Researcher: The target is RimP, a ribosome maturation factor from Streptococcus pneumoniae serotype 4. Its site combines a largely acidic helix with an exposed strand edge.

The target sequence is: MDAIATIVELVREVVEPVIEAPFELVDIEYGKIGSDMILSIFVDKPEGITLNDTADLTEIISPVLDTIKPDPFPEQYFLEITSPGLERPLKTKDAVAGAVGKYIHVGLYQAIDKQKVFEGTLLAFEEDELTMEYMDKTRKKTVQIPYSLVSKARLAVKL

The starting minibinder, 87 residues long, is: NPYREKLKGLSPEMREELREVLIRLIKFFSRRFKGITDEEEKELEKELKKLSLEELAESLPDLFKKEGRKGRISIINMINIVIAQHQ

Here is the predicted structure of the unmutated complex.
Amino acid sequence: MDAIATIVELVREVVEPVIEAPFELVDIEYGKIGSDMILSIFVDKPEGITLNDTADLTEIISPVLDTIKPDPFPEQYFLEITSPGLERPLKTKDAVAGAVGKYIHVGLYQAIDKQKVFEGTLLAFEEDELTMEYMDKTRKKTVQIPYSLVSKARLAVKL
Amino acid sequence: NPYREKLKGLSPEMREELREVLIRLIKFFSRRFKGITDEEEKELEKELKKLSLEELAESLPDLFKKEGRKGRISIINMINIVIAQHQ
């Protein structure tokens, strides 16, 4: 496990318990952007994140990060409370289940029907299997995808 | 400054909302990292309220440079959030 993954897990341990309904912790990222190290905490709620929400969460999260002992951060960093936007990652089975009815993008470890990428409407997620409707040129098609084959999943914008 | 054009595109309501939250966060980090007193916080708020949104945003990257290693505020992120909030 690399140093970044270790830091993210330590942060998750102290941050996840203080994020309460209506908020959902979506993801945590730690990495360099330009010359700056940025700890990004992605949160959401049903009606969408407001600026006041980010301030509320900053005031809650900033102190609990200081409770991690010893200090796991190798250098100075910036805390960013943010929203995943329209292309939210779907990193868990629960997230995929919550995306039923929505337009999603799915990448696979192995091809199904000679395709490693499917983009379309998630019709169902039952017994760890995704049912997706997608367009193959002008034809609607349906594909069944075992969750174990999913390498990446995210919400997508239908253009 | 890459975010100045983005600030100009905000509605008056969005601009005021962003300004109010920036002042709130500056006060929070000042108490947390500089240990200012209640009286010093009142004076700080009084001075921050004299500044325009652009002046606040311009000063923010260096505001806690010597004091804080945590808690710098991303203006670009906040602009994106206020835009999404009003859609």

Modeller: All structures and binding outcomes here are computed rather than measured. Initially, binder L18, V21, M78, I81 and V82 surround target L51. Binder R24 and R32 form salt bridges along the acidic helix, while R72 lies against target F78 on the strand. Each variant is compared with the template, the best design so far.

Researcher: Should the V21T, F28R, K70V, M78I variant keep, gain or lose binding?

Modeller: It is predicted to lose a great deal. Binder V21 and M78 originally cover target L51, F28 rests on the acidic helix, and K70 pairs with target D66. The variant cannot be placed reliably, so its contacts offer no explanation.

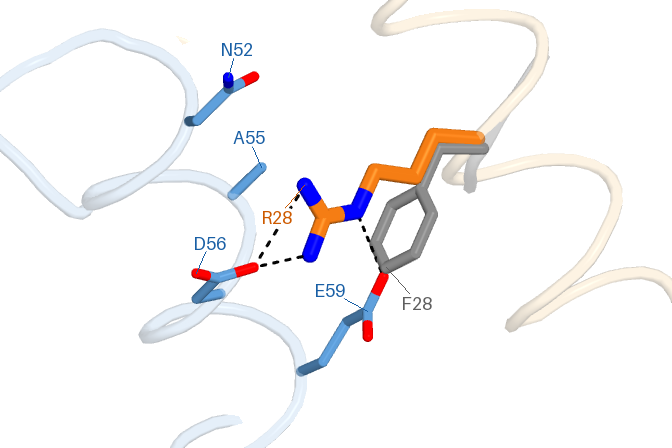
F28R near target N52, A55, D56 and E59, with the old side chain gray, the new one orange and target residues blue. Each close-up shows one of several predicted models, with close polar atoms joined by dashes; the text counts only contacts that most of the models share.

Researcher: Do F28R, F29G, R69T and N77K strengthen the binder's hold?

Modeller: No, predicted binding is far weaker, again without a dependable pose. Two rings leave the target helix, and the side chains bonding to target D71, I81 and T82 are replaced. Both variants share F28R, but neither isolates it.

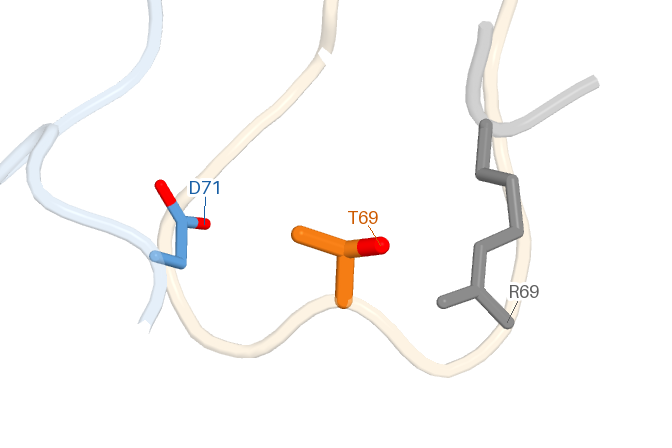
R69T near target D71.

Researcher: What happens to affinity with I76E and I81V?

Modeller: Predicted affinity rises, and this becomes the template. The smaller valine keeps target I49, T50 and L51 and adds T54 and L86, perhaps fitting better. Binder E76, replacing an unengaged isoleucine, sits near the like charge of target E119, which now pairs with binder K6. Either mutation could be responsible.

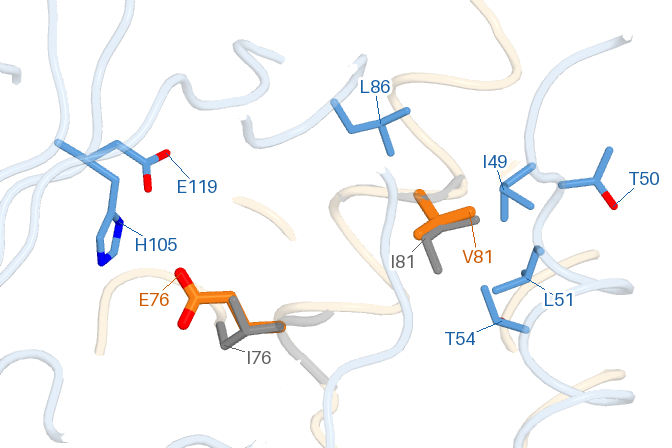
I81V and I76E with target L51, T54, L86 and E119.

Researcher: Do K70D, I73F, S74F and I83R make the association less stable?

Modeller: Yes, it is modelled as less stable, and the pose shifts. In the template, binder K70 pairs with target D71; aspartate instead meets a like charge at target D36. Binder residue 73 moves from target T58 to I33, residue 74 loses its backbone bond to target L79, and arginine abandons isoleucine's hydrophobic contacts with target V157 and L159.

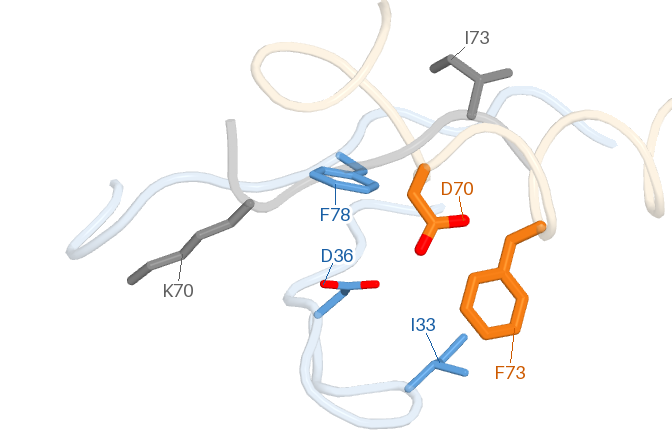
K70D and I73F with target I33, D36 and F78.

Researcher: Can I order K70H with Q87F without worrying about losing binding?

Modeller: Yes, binding is predicted to hold steady. Histidine trades lysine's contacts around target D71 for a hydrogen bond to D66, which may compensate. Phenylalanine gives up glutamine's bond to the target K158 backbone.

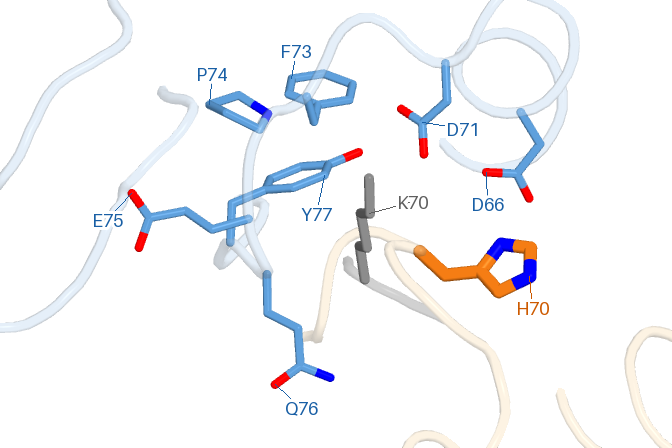
K70H with target D66, D71, F73 and Y77.

Researcher: Are R72Q and Q85E likely to harm binding?

Modeller: No, they are predicted to be neutral. Binder residue 72 loses target Q76 but keeps its backbone bonds to Y77 and L79, and E85 still bonds to the target L51 backbone.

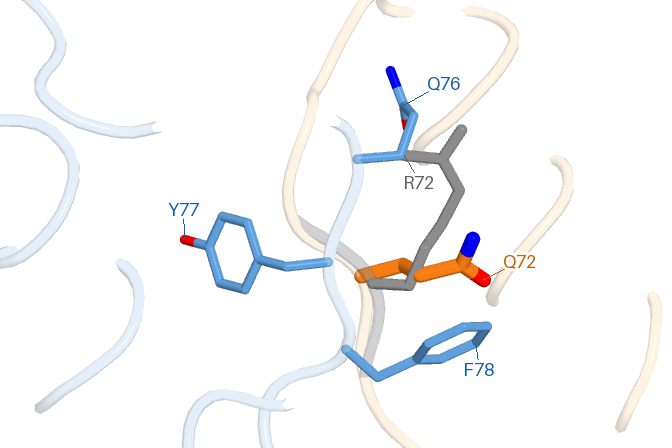
R72Q beside target Q76, Y77 and F78.

Researcher: Would P2R with R72G keep, gain or lose binding?

Modeller: It is expected to keep it. Binder R2 only grazes the target. Glycine loses the side-chain contacts with target Q76 and F78 yet preserves the strand pairing, suggesting that the backbone matters most here.

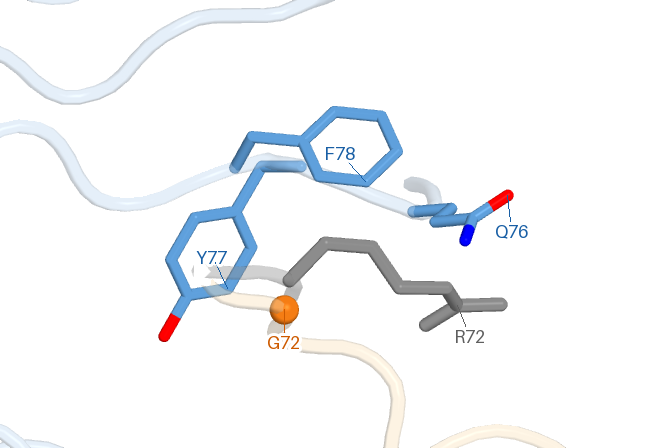
R72G beside target Q76, Y77 and F78.

Researcher: Do R72V, S74M, N77I and A84L tighten the hold?

Modeller: No, computed binding is much weaker, in a different pose. Binder residue 72 loses its strand pairing, and residue 74 pairs with target Y77 instead of L79. Isoleucine cannot reproduce asparagine's hydrogen bond to target I81, and leucine loses alanine's contacts with target L86 and V157.

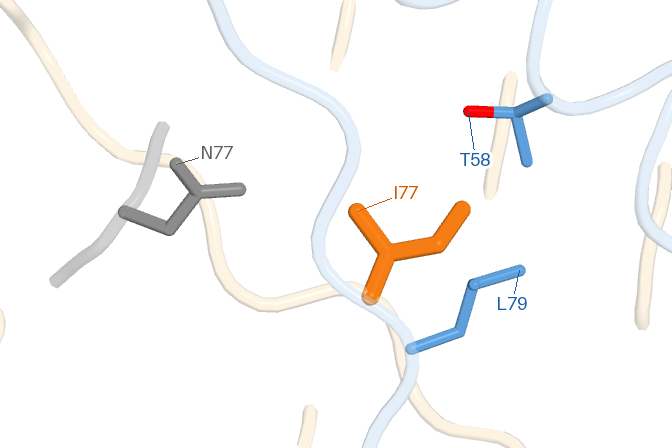
N77I with target T58 and L79.

Researcher: How does affinity respond to R72M and N77Y?

Modeller: Predicted affinity holds steady. Methionine preserves the strand pairing. Tyrosine exchanges the hydrogen bond to target I81 for bonds to S83 and broader packing, but some contacts along the target helix disappear, possibly offsetting that.

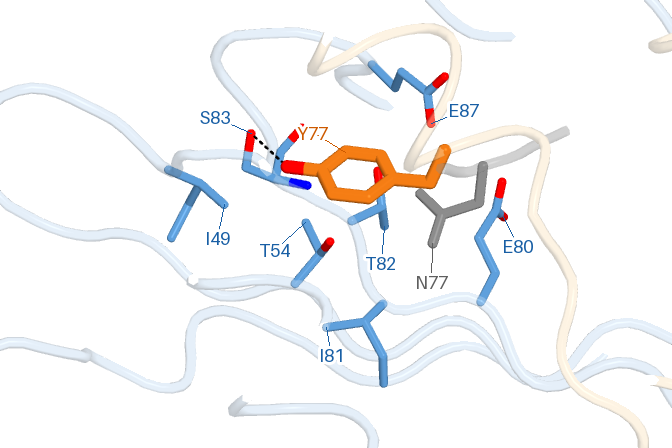
N77Y with target T54, I81, S83 and E87.

Researcher: Do R72F, N77F and V81S destabilize the complex?

Modeller: No, it is predicted to be slightly more stable, and all three enter the template. Binder F72 keeps the strand pairing, while F77 spreads across target T54, I81 to S83, L86 and E87. Serine swaps valine's packing for a bond to the target L51 backbone. Their separate contributions are unresolved.

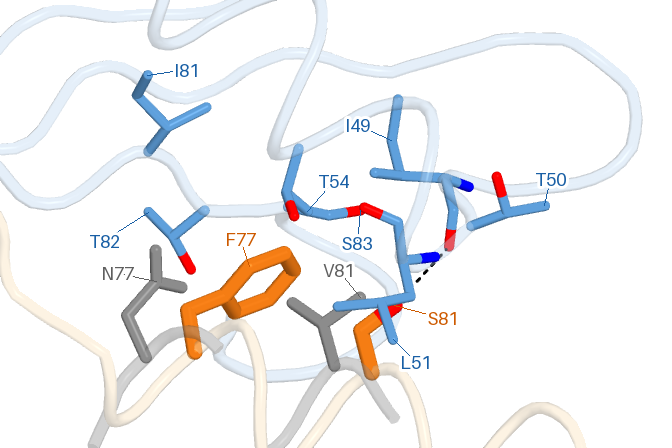
N77F and V81S with target L51, T54, I81 and S83.

Researcher: Is it safe to order F77N with S81V?

Modeller: Yes, predicted binding is about level, so the template stands. The ring's broad contact goes, but asparagine regains its bond to target I81 and valine again covers target L51 and L86. The two arrangements seem comparable.

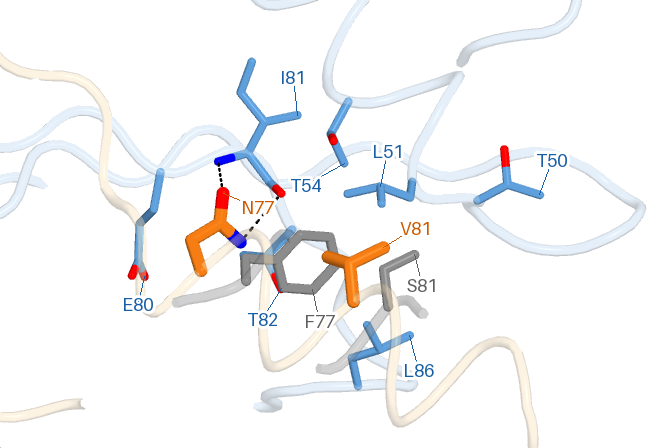
F77N and S81V with target L51, E80, I81 and L86.

Researcher: Would F72Q with F77N be harmful?

Modeller: No, the prediction is neutral. Glutamine retains the strand pairing and contact with target F78. Asparagine's bond to target I81 may make up for the lost ring packing.

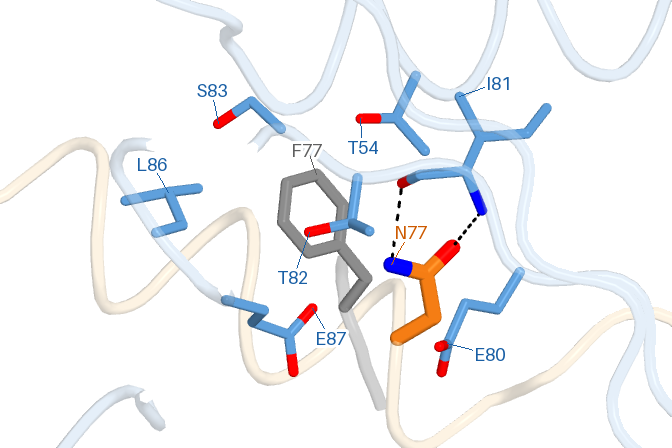
F77N with target T54, E80, I81 and L86.

Researcher: Is binding kept, gained or lost with F72Q, S81V and I83A?

Modeller: It is predicted to be kept. The strand pairing persists, and valine contacts target T50, L51 and L86. Alanine gives up most of isoleucine's contact with target V157 and L159, which appears dispensable in this combination.

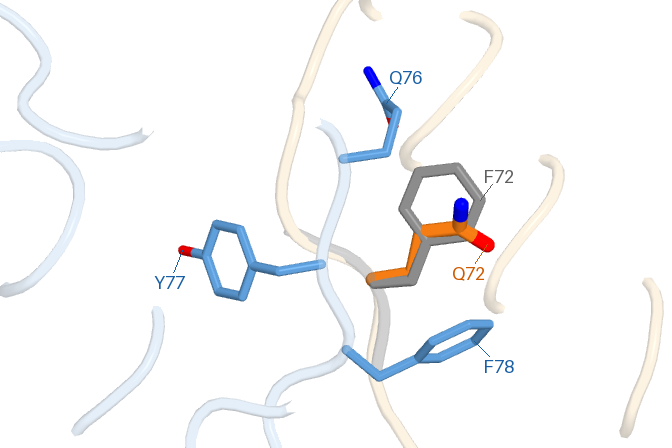
F72Q beside target Q76, Y77 and F78.

Researcher: Do K50G, F72R and F77N strengthen binding?

Modeller: No, modelled binding stays roughly where it was. Binder residue 50 makes no lasting target contact either way. Arginine adds a hydrogen bond to target Q76, and asparagine replaces the ring's wider packing with bonds to target T82 and E87.

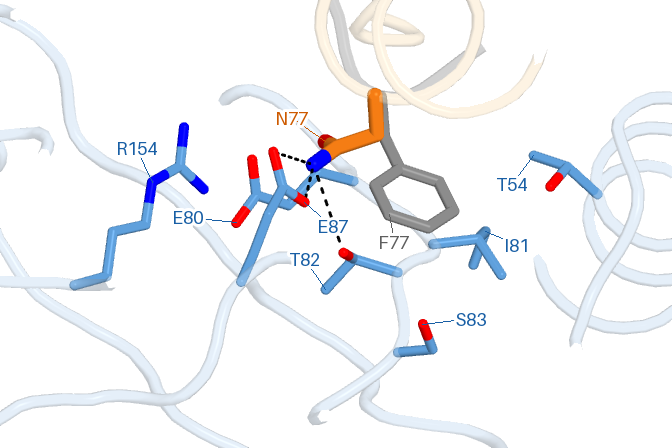
F77N with target E80, T82 and E87.

Researcher: What do G9Q and F77L do to affinity?

Modeller: Predicted affinity falls, and the pose moves. Binder residue 9 loses a faint contact with target L159. Leucine leaves the ring's site for target I33, I38 and E80. Hydrophobicity alone may be insufficient at binder position 77, though G9Q could also contribute.

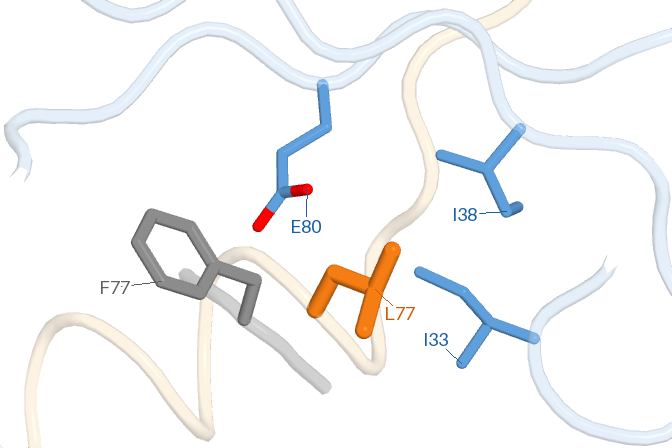
F77L with target I33, I38 and E80.

Researcher: Is the association less stable with M14Q, G71A, F72E and E76I?

Modeller: No, computed stability is about the same. Binder residue 14 stays unengaged, A71 rests on target Y77, and E72 keeps the strand pairing. E76I removes both the like-charge encounters with target E80 and E119 and a salt bridge to R154, effects that may cancel.

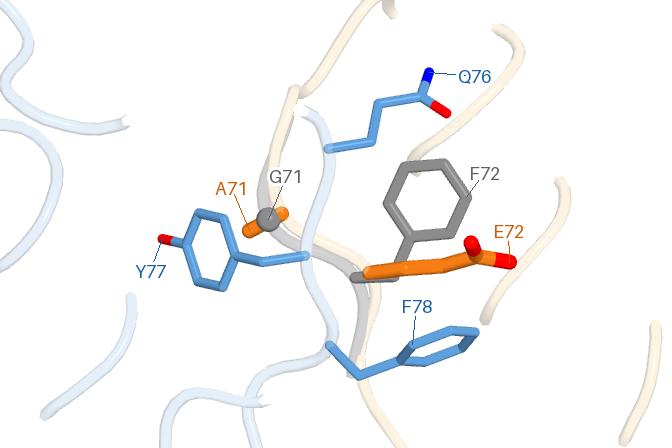
F72E and G71A beside target Q76, Y77 and F78.

Researcher: Can I order K6M, F72Q, F77N and S81V without sacrificing binding?

Modeller: Yes, binding is predicted to improve, and this becomes the template. Methionine drops lysine's bonds to target E119 and V157 and merely brushes L159. Glutamine keeps the strand pairing, asparagine bonds to target I81, and valine covers target L51. Those three look neutral in earlier combinations, which points toward K6M, but it is not isolated and the contacts do not explain the gain.

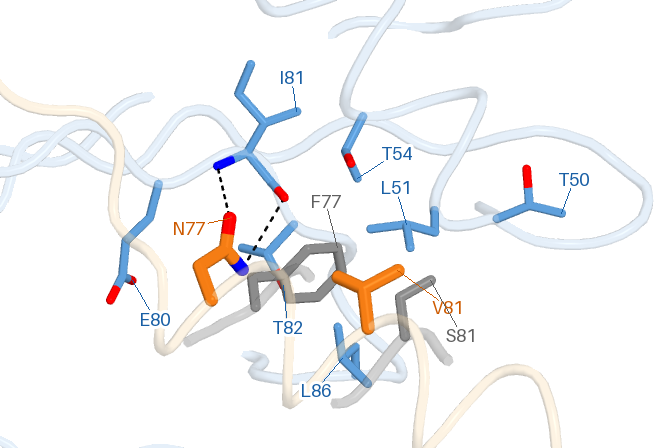
F77N and S81V with target L51, T54, I81 and L86.

Researcher: Are Y3W, Q72H and N80L likely to hurt?

Modeller: No, they are expected to be neutral. Tryptophan loses a marginal contact with target F78, histidine maintains the strand pairing, and leucine exchanges a hydrogen bond to target E87 for packing against V157.

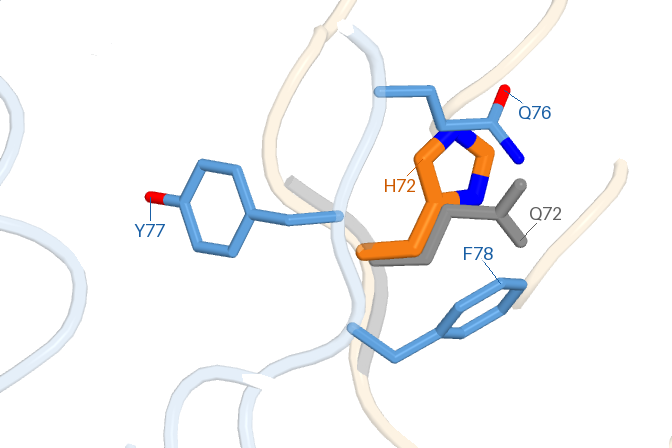
Q72H beside target Q76, Y77 and F78.

Researcher: Which design is best overall?

Modeller: The one carrying K6M, R72Q, I76E and I81V relative to the start. It is predicted to bind far better, with a confidently modelled interface.

Its sequence is: NPYREMLKGLSPEMREELREVLIRLIKFFSRRFKGITDEEEKELEKELKKLSLEELAESLPDLFKKEGRKGQISIENMINVVIAQHQ

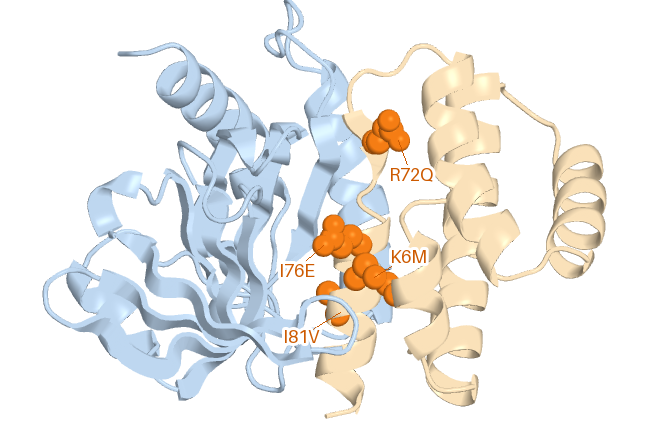
The final complex, with the target pale blue, the binder pale orange and side chains differing from the start as orange spheres.

Researcher: What does this target want from a binder?

Modeller: The predictions favor nonpolar side chains around target L51, supplied by binder L18, V21, M78, V81 and V82, although serine can serve at 81. Along the acidic helix, the favored design uses binder L25, F28 and F29 for packing and R24 and R32 for complementary charge.

At the strand edge, they favor backbone pairing from binder positions 72 and 74 to target Y77 and L79. Many side chains suit binder position 72, provided that pairing survives. Lysine or histidine suits 70, while 77 takes a hydrogen-bonding asparagine or a broad aromatic ring.

They disfavor combinations that strip rings from binder positions 28 and 29, put aspartate at 70, enlarge 74, or place leucine, isoleucine or lysine at 77. Each caution comes from mutations made together, so individual blame remains an inference.